Student: Which surface of NapD, the bacterial periplasmic nitrate reductase chaperone, does this antibody Fv cover?

Tutor: Mostly a sheet of strands, hydrophobic in the middle and charged around the edges, plus part of a helix. All structures and binding outcomes here come from computer prediction, not experiment.

Student: I have these sequences.

NapD: MIVSGVVIETLPGSADVVAARLRAVAQIAVEGSDGDCRLAAIWEGESGEALERFAEDLLAGDEQILGVFPVYVGEDEE

Starting Fv: VH: QVQLVESGPALVKPTQTLTLTCSFSGFSLSTSGVGVSWIRQPPGKALEWLALINWRDIKLYSSSLKTRLTISKDTSKSQVVLTMTNMDPVDTATYYCARATDDLLQRYYGLDLWGRGTLVTVSS VL: QPVLTQPPSASGTPGQRVTISCSGSSSNIGRFFVSWYQQVPGTAPKLLIYGNNKRPSGVPDRFSGSKSATSASLAISGLQSEDEADYYCAAADFSLKEFRVFGGGTKLTVL

The two are predicted to dock like this:
């Protein structure tokens, strides 16, 4: 299992609306917001390729999401 | 005011288990973005990251040492404990605990405060 | 065998500018922010640069960091005798799944 701290960038003014939608997504937990265009989140999954696919799916499914940018990565104990 | 202190120093024999305690003050592991990491440095050699535990109880381990390491915290005692099994003379090093701080919105992560370190010697 | 490659030593005279390089790959420096640590012999490391080019409070502005592609550089302008130390770059590594990989360190001598 891989853990990554990520920044999700959104359209201006959209951060809180996007954060609300992401609460339904099991692989990611929103930890904070700048109230405008950036969300801090923790993603968990199987691999870096899984993170890339997750990011592609988010961008394809939500016009207010501009990108997903990893800040750190690590392997979980389990 | 803000500090971390490693237990020890320690002298252990090959195959024994090392237990190190990091006692810290002036900050809390319940604060968002805060963690404690262990790093070691063999004499005259480079720094090597070992493990991290953070405010969410996320535990990350060096891949090459993962099977030998266990990290835990006691937030109420302001302590983090590292256990390393099956010690070998090559594990002789100074062991540091350090505060890890992230601010993901600023795309920042760093080891911004270090303990003074503790020498662990592994010899027969 | 450090994942990040630094020259083992560097030197300069007081007042000069010195740079210390750090070479990585697309799985580490090319993807993640770089930090730099200063270690005076006999002491613990100290965070010097984070986020590629930012200084914590208390670090003089003569220290600066930069990153290009898969390489990073630490620059020290106006070199002073107290800058004599070991310097380590660090970053995460995606392929190795490491929270931090460190460079081998550069020993800076002030002549």
């Amino acid at each position: 299992m891989i853990v990554s701290g990520v920044v999700i960038e959104t359209l201006p003014g959209s951060a809180d609306v996007v954060a609300a939608r992401l609460r339904a997504v099991a692989q990611i937990a929103v930890e904070g917001s700048d109230g405008d265009c950036r969300l801090a989140a923790i993603w968990e999954g199987e691999s870096g390729e899984a993170l890339e696919r997750f990011a592609e799916d988010l961008l394809a499914g939500d016009e207010q999401i501009l990108g997903v940018f990893p800040v750190y990565v690590g392997e979980d104990e389990e | 005011q803000v500090q971390l202190v490693e237990s020890g120093p320690a002298l252990v024999k090959p195959t024994q288990t090392l237990t190190l305690t990091c006692s810290f003050s002036g900050f809390s592991l319940s604060t968002s973005g805060v963690g404690v990491s262990w790093i070691r440095q063999p004499p005259g050699k480079a720094l090597e990251w070992l493990a991290l535990i953070n405010w969410r109880d996320i535990k990350l381990y060096s891949s090459s040492l993962k099977t030998r390491l266990t990290i835990s915290k006691d937030t109420s005692k302001s302590q983090v404990v590292l256990t390393m099994t099956n010690m070998d003379p090559v594990d002789t090093a100074t062991y540091y605990c350090a505060r890890a701080t992230d601010d993901l919105l600023q795309r920042y992560y760093g080891l911004d405060l270090w303990g003074r370190g503790t020498l662990v010697t592994v010899s027969s | 065998q450090p994942v990040l490659t630094q020259p083992p030593s560097a030197s300069g005279t007081p007042g000069q500018r010195v740079t210390i390089s750090c070479s990585g790959s697309s799985s580490n420096i090319g993807r993640f922010f770089v930090s730099w640590y200063q270690q005076v012999p006999g002491t613990a490391p100290k965070l010097l640069i984070y986020g590629n080019n930012k200084r914590p409070s208390g670090v003089p502005d003569r220290f600066s960091g930069s990153k290009s592609a898969t390489s990073a550089s630490l620059a020290i302008s106006g070199l002073q005798s107290e800058d004599e130390a070991d310097y380590y770059c660090a970053a995460a590594d995606f392929s190795l799944k490491e929270f931090r990989v460190f460079g081998g360190g550069t020993k800076l001598t002030v002549l």

Tutor: Numbering is sequential along each chain. HC and LC mark the antibody's heavy and light chains; unmarked residues are NapD's. Each variant is compared with the baseline, the best design so far.

Student: What does LC Lys97→Met do? The lysine rests against Ile2 and Glu75.

Tutor: It is predicted to leave binding about the same, so the baseline stays. Methionine keeps Ile2 and trades Glu75 for Val73 and Gly74, suggesting the positive charge is dispensable.

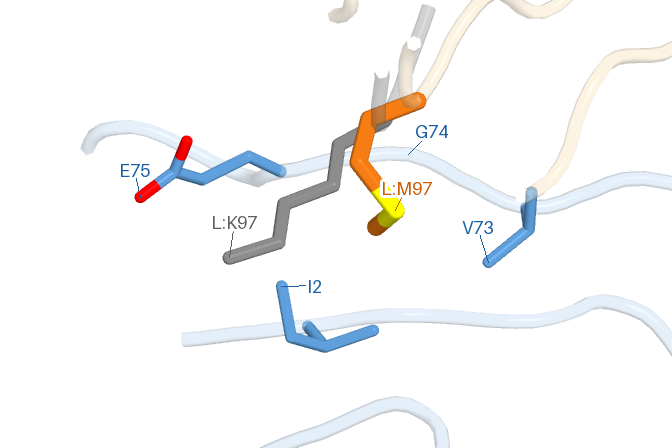
LC Lys97→Met near Ile2, Val73, Gly74 and Glu75, with the old side chain gray, the new one orange and target residues blue. Each close-up shows one of several predicted models, with close polar atoms joined by dashes; a bond that most other predictions lack is treated as absent in the text.

Student: And LC Asp93→Ile? The aspartate only grazes Val73.

Tutor: That is predicted to impair binding severely, and no reliable complex emerges. So faint a contact cannot explain it; perhaps the aspartate supports its own loop.

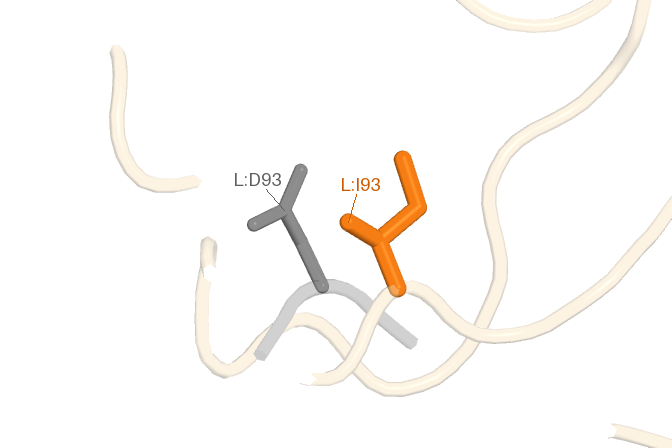
LC Asp93→Ile, with no target residue close enough to draw.

Student: LC Arg31 forms a salt bridge with Glu52. What about LC Arg31→Lys?

Tutor: Lysine is predicted to improve binding and enters the baseline. It makes the same salt bridge, so the contacts leave the gain unexplained.

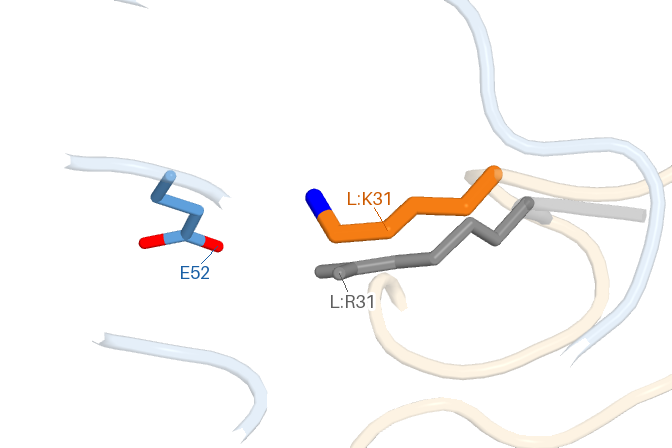
LC Arg31→Lys beside Glu52.

Student: Next is HC Tyr61→Phe/HC Tyr108→Ser/LC Glu98→Gly. HC Tyr61 touches Glu77 and makes a backbone hydrogen bond with Glu75; the others brush Val71 and Val73, respectively.

Tutor: Together they are predicted to impair binding greatly, leaving the docking uncertain. Glycine might loosen its loop, but no single mutation can be blamed.

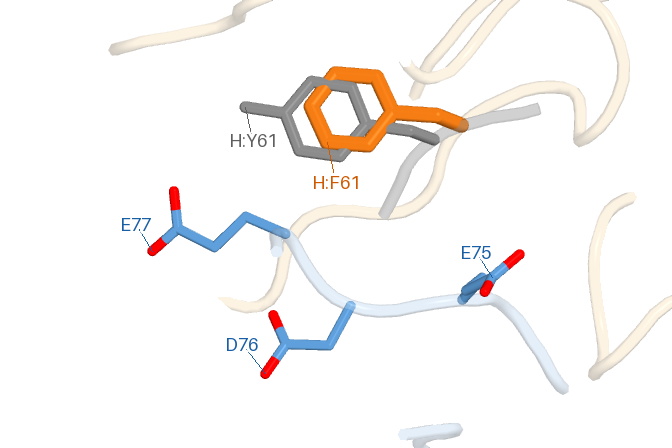
HC Tyr61→Phe, laid onto the earlier pose, near Glu75, Asp76 and Glu77.

Student: What about HC Ile58→Pro/HC Leu60→Val/HC Leu104→Tyr? HC Ile58 contacts Ile42; HC Leu60 covers Val3, Tyr72 and Gly74; HC Leu104 nestles among Gly5, Ala40, Val71 and Tyr72.

Tutor: This variant is predicted to impair binding. Proline meets Val3, valine loses Tyr72, and tyrosine sits outside the leucine's niche, skimming Gly32 and Ser33. The ring may be too bulky, though its effect is not isolated.

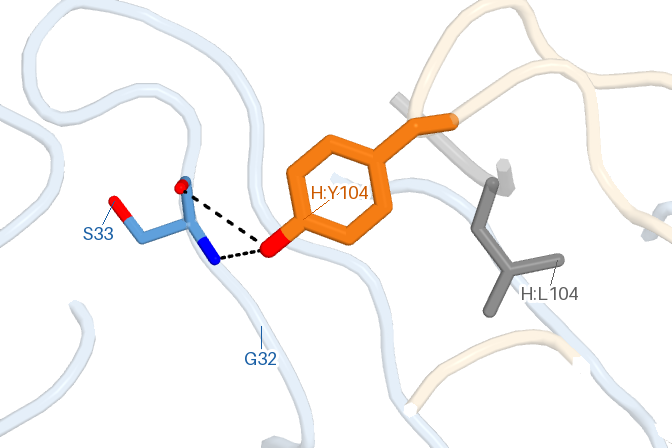
HC Leu104→Tyr near Gly32 and Ser33, with the old binder laid onto the new pose.

Student: Then HC Tyr61→Ser/HC Arg107→Lys/HC Tyr108→Asp? HC Arg107 pairs with Glu9 and lies across Phe69 and Val71. The tyrosines sit as before, by Glu75 and Glu77, and by Val71.

Tutor: The combination is predicted to impair binding. Serine lacks the backbone bond, lysine finds no lasting partner, and aspartate hardly reaches Val71. Either lost anchor could contribute.

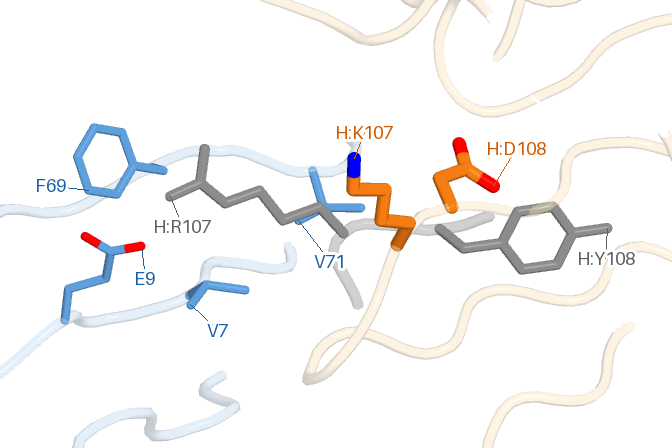
HC Arg107→Lys/HC Tyr108→Asp near Val7, Glu9, Phe69 and Val71.

Student: How does HC Gln106→Glu/LC Arg100→Phe fare? The glutamine just reaches Arg38, and LC Arg100 has no stable contact.

Tutor: The pair is predicted to improve binding, and both are carried forward. Glutamate forms a salt bridge with Arg38, while phenylalanine stays off the target. Charge pairing is the likely reason, although the two are not tested separately.

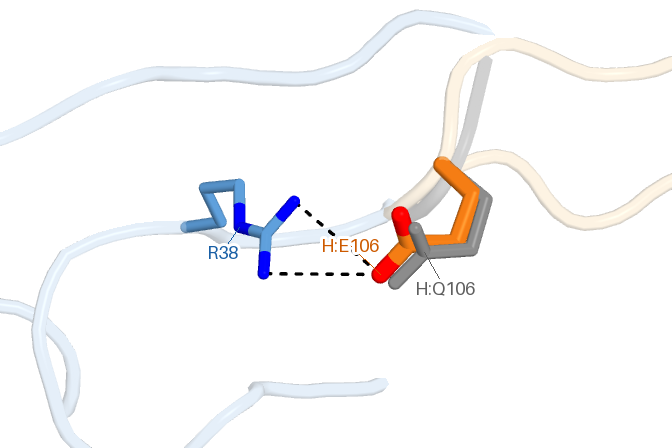
HC Gln106→Glu beside Arg38.

Student: LC Phe94 leans on the helix at Gly48 and Leu51. What happens with LC Phe94→Gln?

Tutor: Predicted binding is essentially unchanged, and phenylalanine stays. Glutamine keeps Gly48, loses Leu51 and hydrogen-bonds to Glu52, apparently an even exchange.

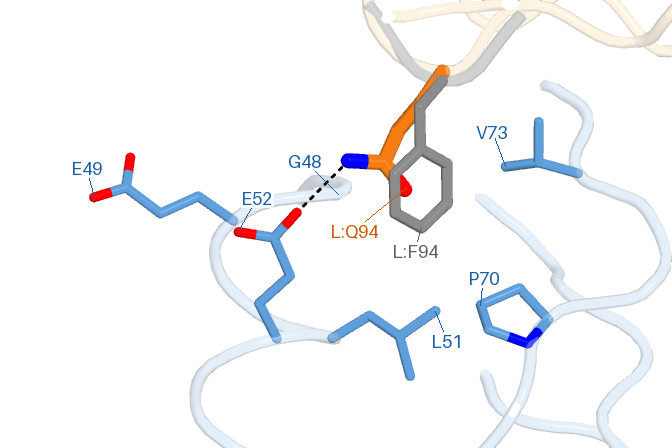
LC Phe94→Gln near Gly48, Leu51 and Glu52.

Student: And HC Ile58→Leu/LC Phe32→Leu/LC Ala92→Tyr? HC Ile58 touches Val3 and Ile42, LC Phe32 spans Pro70 through Val73, and LC Ala92 grazes Val73.

Tutor: These are predicted to impair binding sharply. HC Leu58 swaps Ile42 for Asp76, and LC Leu32 retains only Pro70. LC Tyr92 reaches Tyr72 and Val73, but perhaps cannot make up for the missing ring's broad coverage.

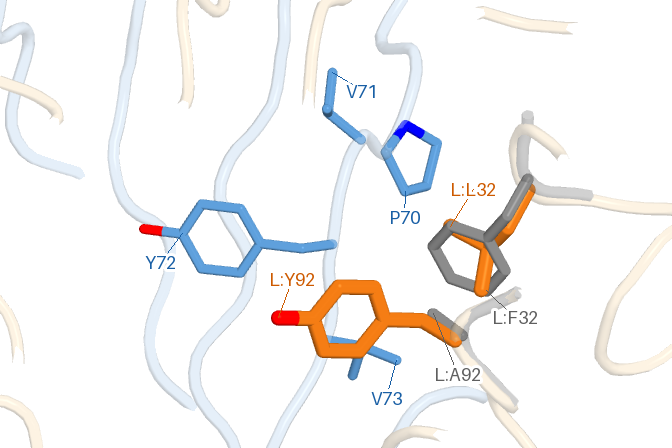
LC Phe32→Leu/LC Ala92→Tyr along Pro70 through Val73.

Student: What about HC Leu104→Pro alone, in that niche of Gly5, Ala40, Val71 and Tyr72?

Tutor: It is predicted to impair binding heavily. Proline touches only Ala40, and the bridge from HC Glu106 to Arg38 disappears. It probably underfills the niche and reshapes the loop.

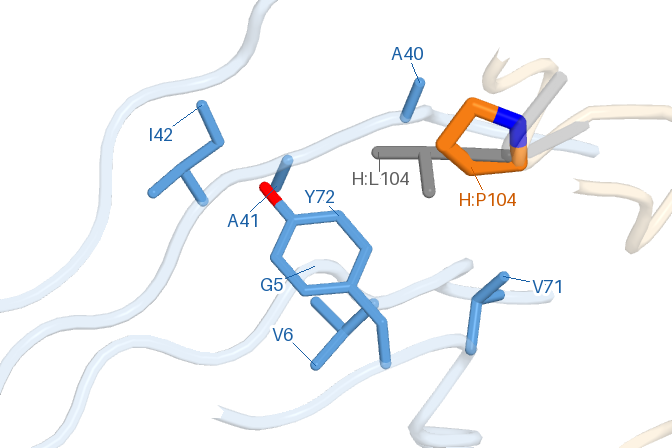
HC Leu104→Pro among Gly5, Ala40, Val71 and Tyr72.

Student: And HC Leu104→Phe/HC Tyr108→Leu, replacing that same leucine and the tyrosine skimming Val71?

Tutor: Here the mutations are predicted to impair binding drastically, with no trustworthy pose. A niche too shallow for aromatic rings would fit the earlier tyrosine result, but both variants carry other changes.

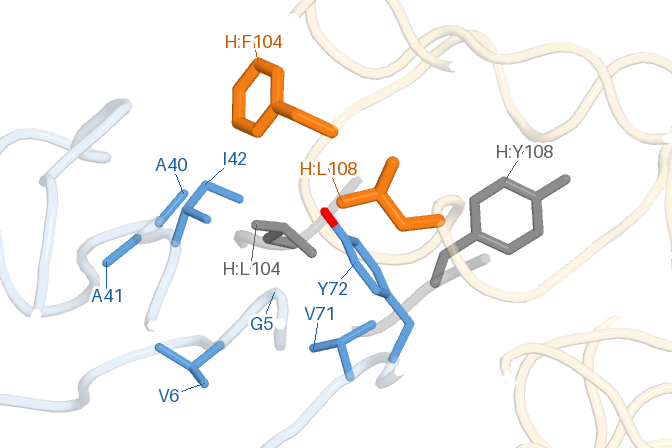
HC Leu104→Phe/HC Tyr108→Leu, laid onto the earlier pose, near Gly5, Ala40, Val71 and Tyr72.

Student: Next comes HC Lys59→Leu/LC Phe94→Arg. The lysine lightly touches Glu75 through Glu77; the phenylalanine contacts Gly48 and Leu51.

Tutor: This pair is predicted to impair binding substantially. Arginine gains a salt bridge with Glu52 and leucine remains peripheral, but HC Tyr61 and HC Lys66 lose contacts with Glu75. Removing a positive charge beside that acidic stretch may contribute.

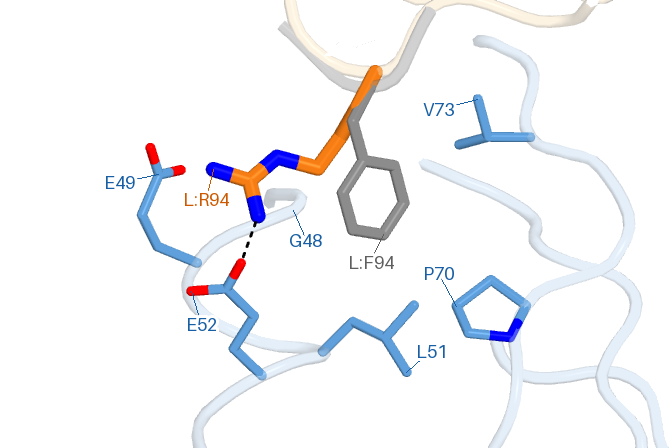
LC Phe94→Arg near Gly48, Leu51 and Glu52.

Student: HC Asp102 makes only glancing contact with Tyr72. What does HC Asp102→Ile do?

Tutor: Isoleucine is predicted to improve binding and joins the baseline. It settles against Tyr72, whose ring presumably prefers a hydrocarbon neighbor to a carboxylate.

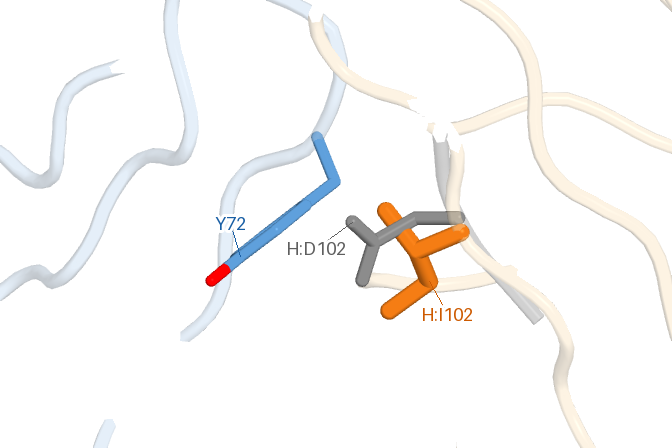
HC Asp102→Ile beside Tyr72.

Student: What about LC Phe32→Arg, where the ring covers Pro70 through Val73?

Tutor: On its own, this is predicted to impair binding severely. Arginine scarcely reaches Pro70. As with leucine, coverage shrinks, suggesting this stretch needs a broad, nonpolar face.

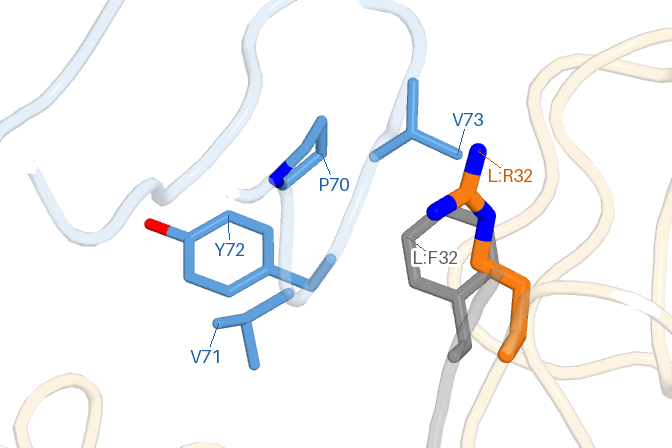
LC Phe32→Arg along Pro70 through Val73.

Student: In this baseline, HC Arg107 lies over Val7, Phe69 and Val71. How does HC Arg107→Leu fare?

Tutor: Leucine is predicted to impair binding greatly. It only brushes Val7 and Arg38, and HC Glu106 loses its salt bridge. Hydrophobicity alone seems insufficient; reach or shape probably matters.

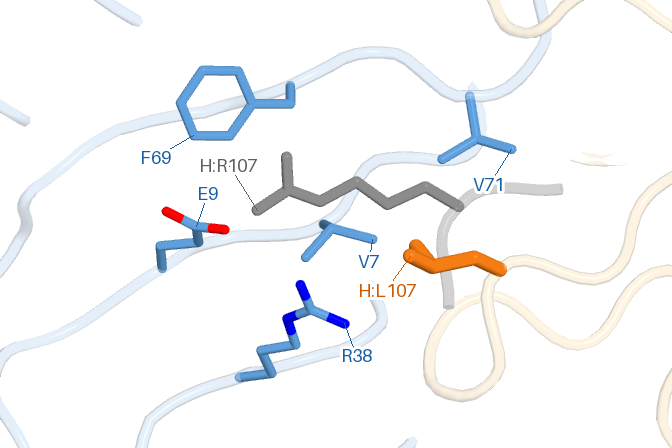
HC Arg107→Leu near Val7, Glu9, Arg38, Phe69 and Val71.

Student: And HC Arg107→Tyr/HC Tyr109→Ser/HC Gly110→Ser? Besides that arginine, HC Tyr109 contacts Val71 and Tyr72, while HC Gly110 has no regular partner.

Tutor: The trio is predicted to improve binding and becomes the baseline. HC Tyr107 rests on Val7, Arg38 and Val71 and hydrogen-bonds to Glu9. HC Ser109 barely meets Val71 and Tyr72, and HC Ser110 stays clear. Tyrosine, like arginine, offers a flat group with a polar tip, which lysine and leucine lack. That may explain the pattern, but the credit belongs to all three mutations together.

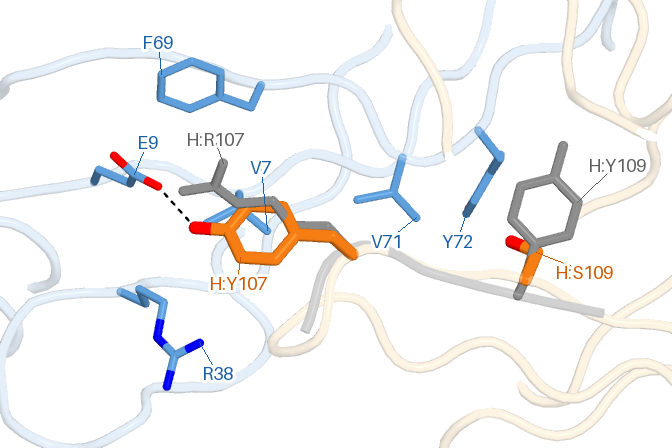
HC Arg107→Tyr/HC Tyr109→Ser near Val7, Glu9, Arg38, Val71 and Tyr72.

Student: Which design is best overall?

Tutor: That last variant, which is predicted to improve binding greatly over the start, with a confidently modelled interface. It carries HC Asp102→Ile/HC Gln106→Glu/HC Arg107→Tyr/HC Tyr109→Ser/HC Gly110→Ser and LC Arg31→Lys/LC Arg100→Phe.

Final Fv: VH: QVQLVESGPALVKPTQTLTLTCSFSGFSLSTSGVGVSWIRQPPGKALEWLALINWRDIKLYSSSLKTRLTISKDTSKSQVVLTMTNMDPVDTATYYCARATIDLLEYYSSLDLWGRGTLVTVSS VL: QPVLTQPPSASGTPGQRVTISCSGSSSNIGKFFVSWYQQVPGTAPKLLIYGNNKRPSGVPDRFSGSKSATSASLAISGLQSEDEADYYCAAADFSLKEFFVFGGGTKLTVL

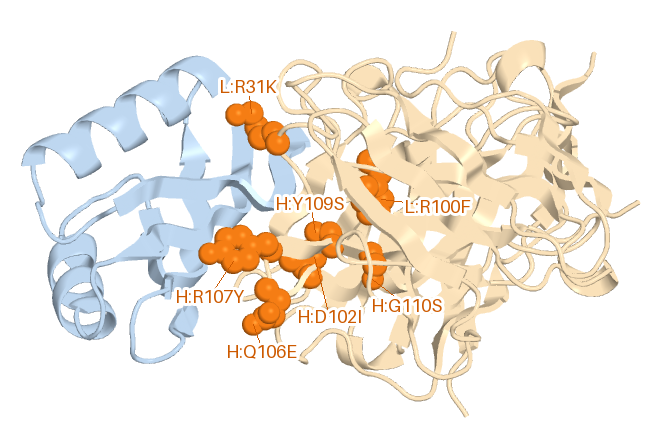
The final complex, with NapD pale blue, the antibody pale orange and side chains that differ from the start as orange spheres.

Student: So what does NapD want from a binder?

Tutor: The predictions favor close-fitting nonpolar side chains over the sheet: leucine at HC 104 between Gly5, Ala40, Val71 and Tyr72, phenylalanine at LC 32 along Pro70 through Tyr72, and isoleucine at HC 102 against Tyr72. At the edges, they favor an acid at HC 106 facing Arg38 and a flat, polar-tipped residue at HC 107 between Val7 and Glu9, though both arrive with other mutations. They also favor lysine at LC 31 and preserving the backbone bond from HC Tyr61 to Glu75.

LC 94 tolerates glutamine, and LC 97 methionine. The changes to avoid are proline and probably aromatic rings at HC 104, losing the ring at LC 32, leucine at HC 107, and isoleucine at LC 93, which matters despite hardly touching NapD.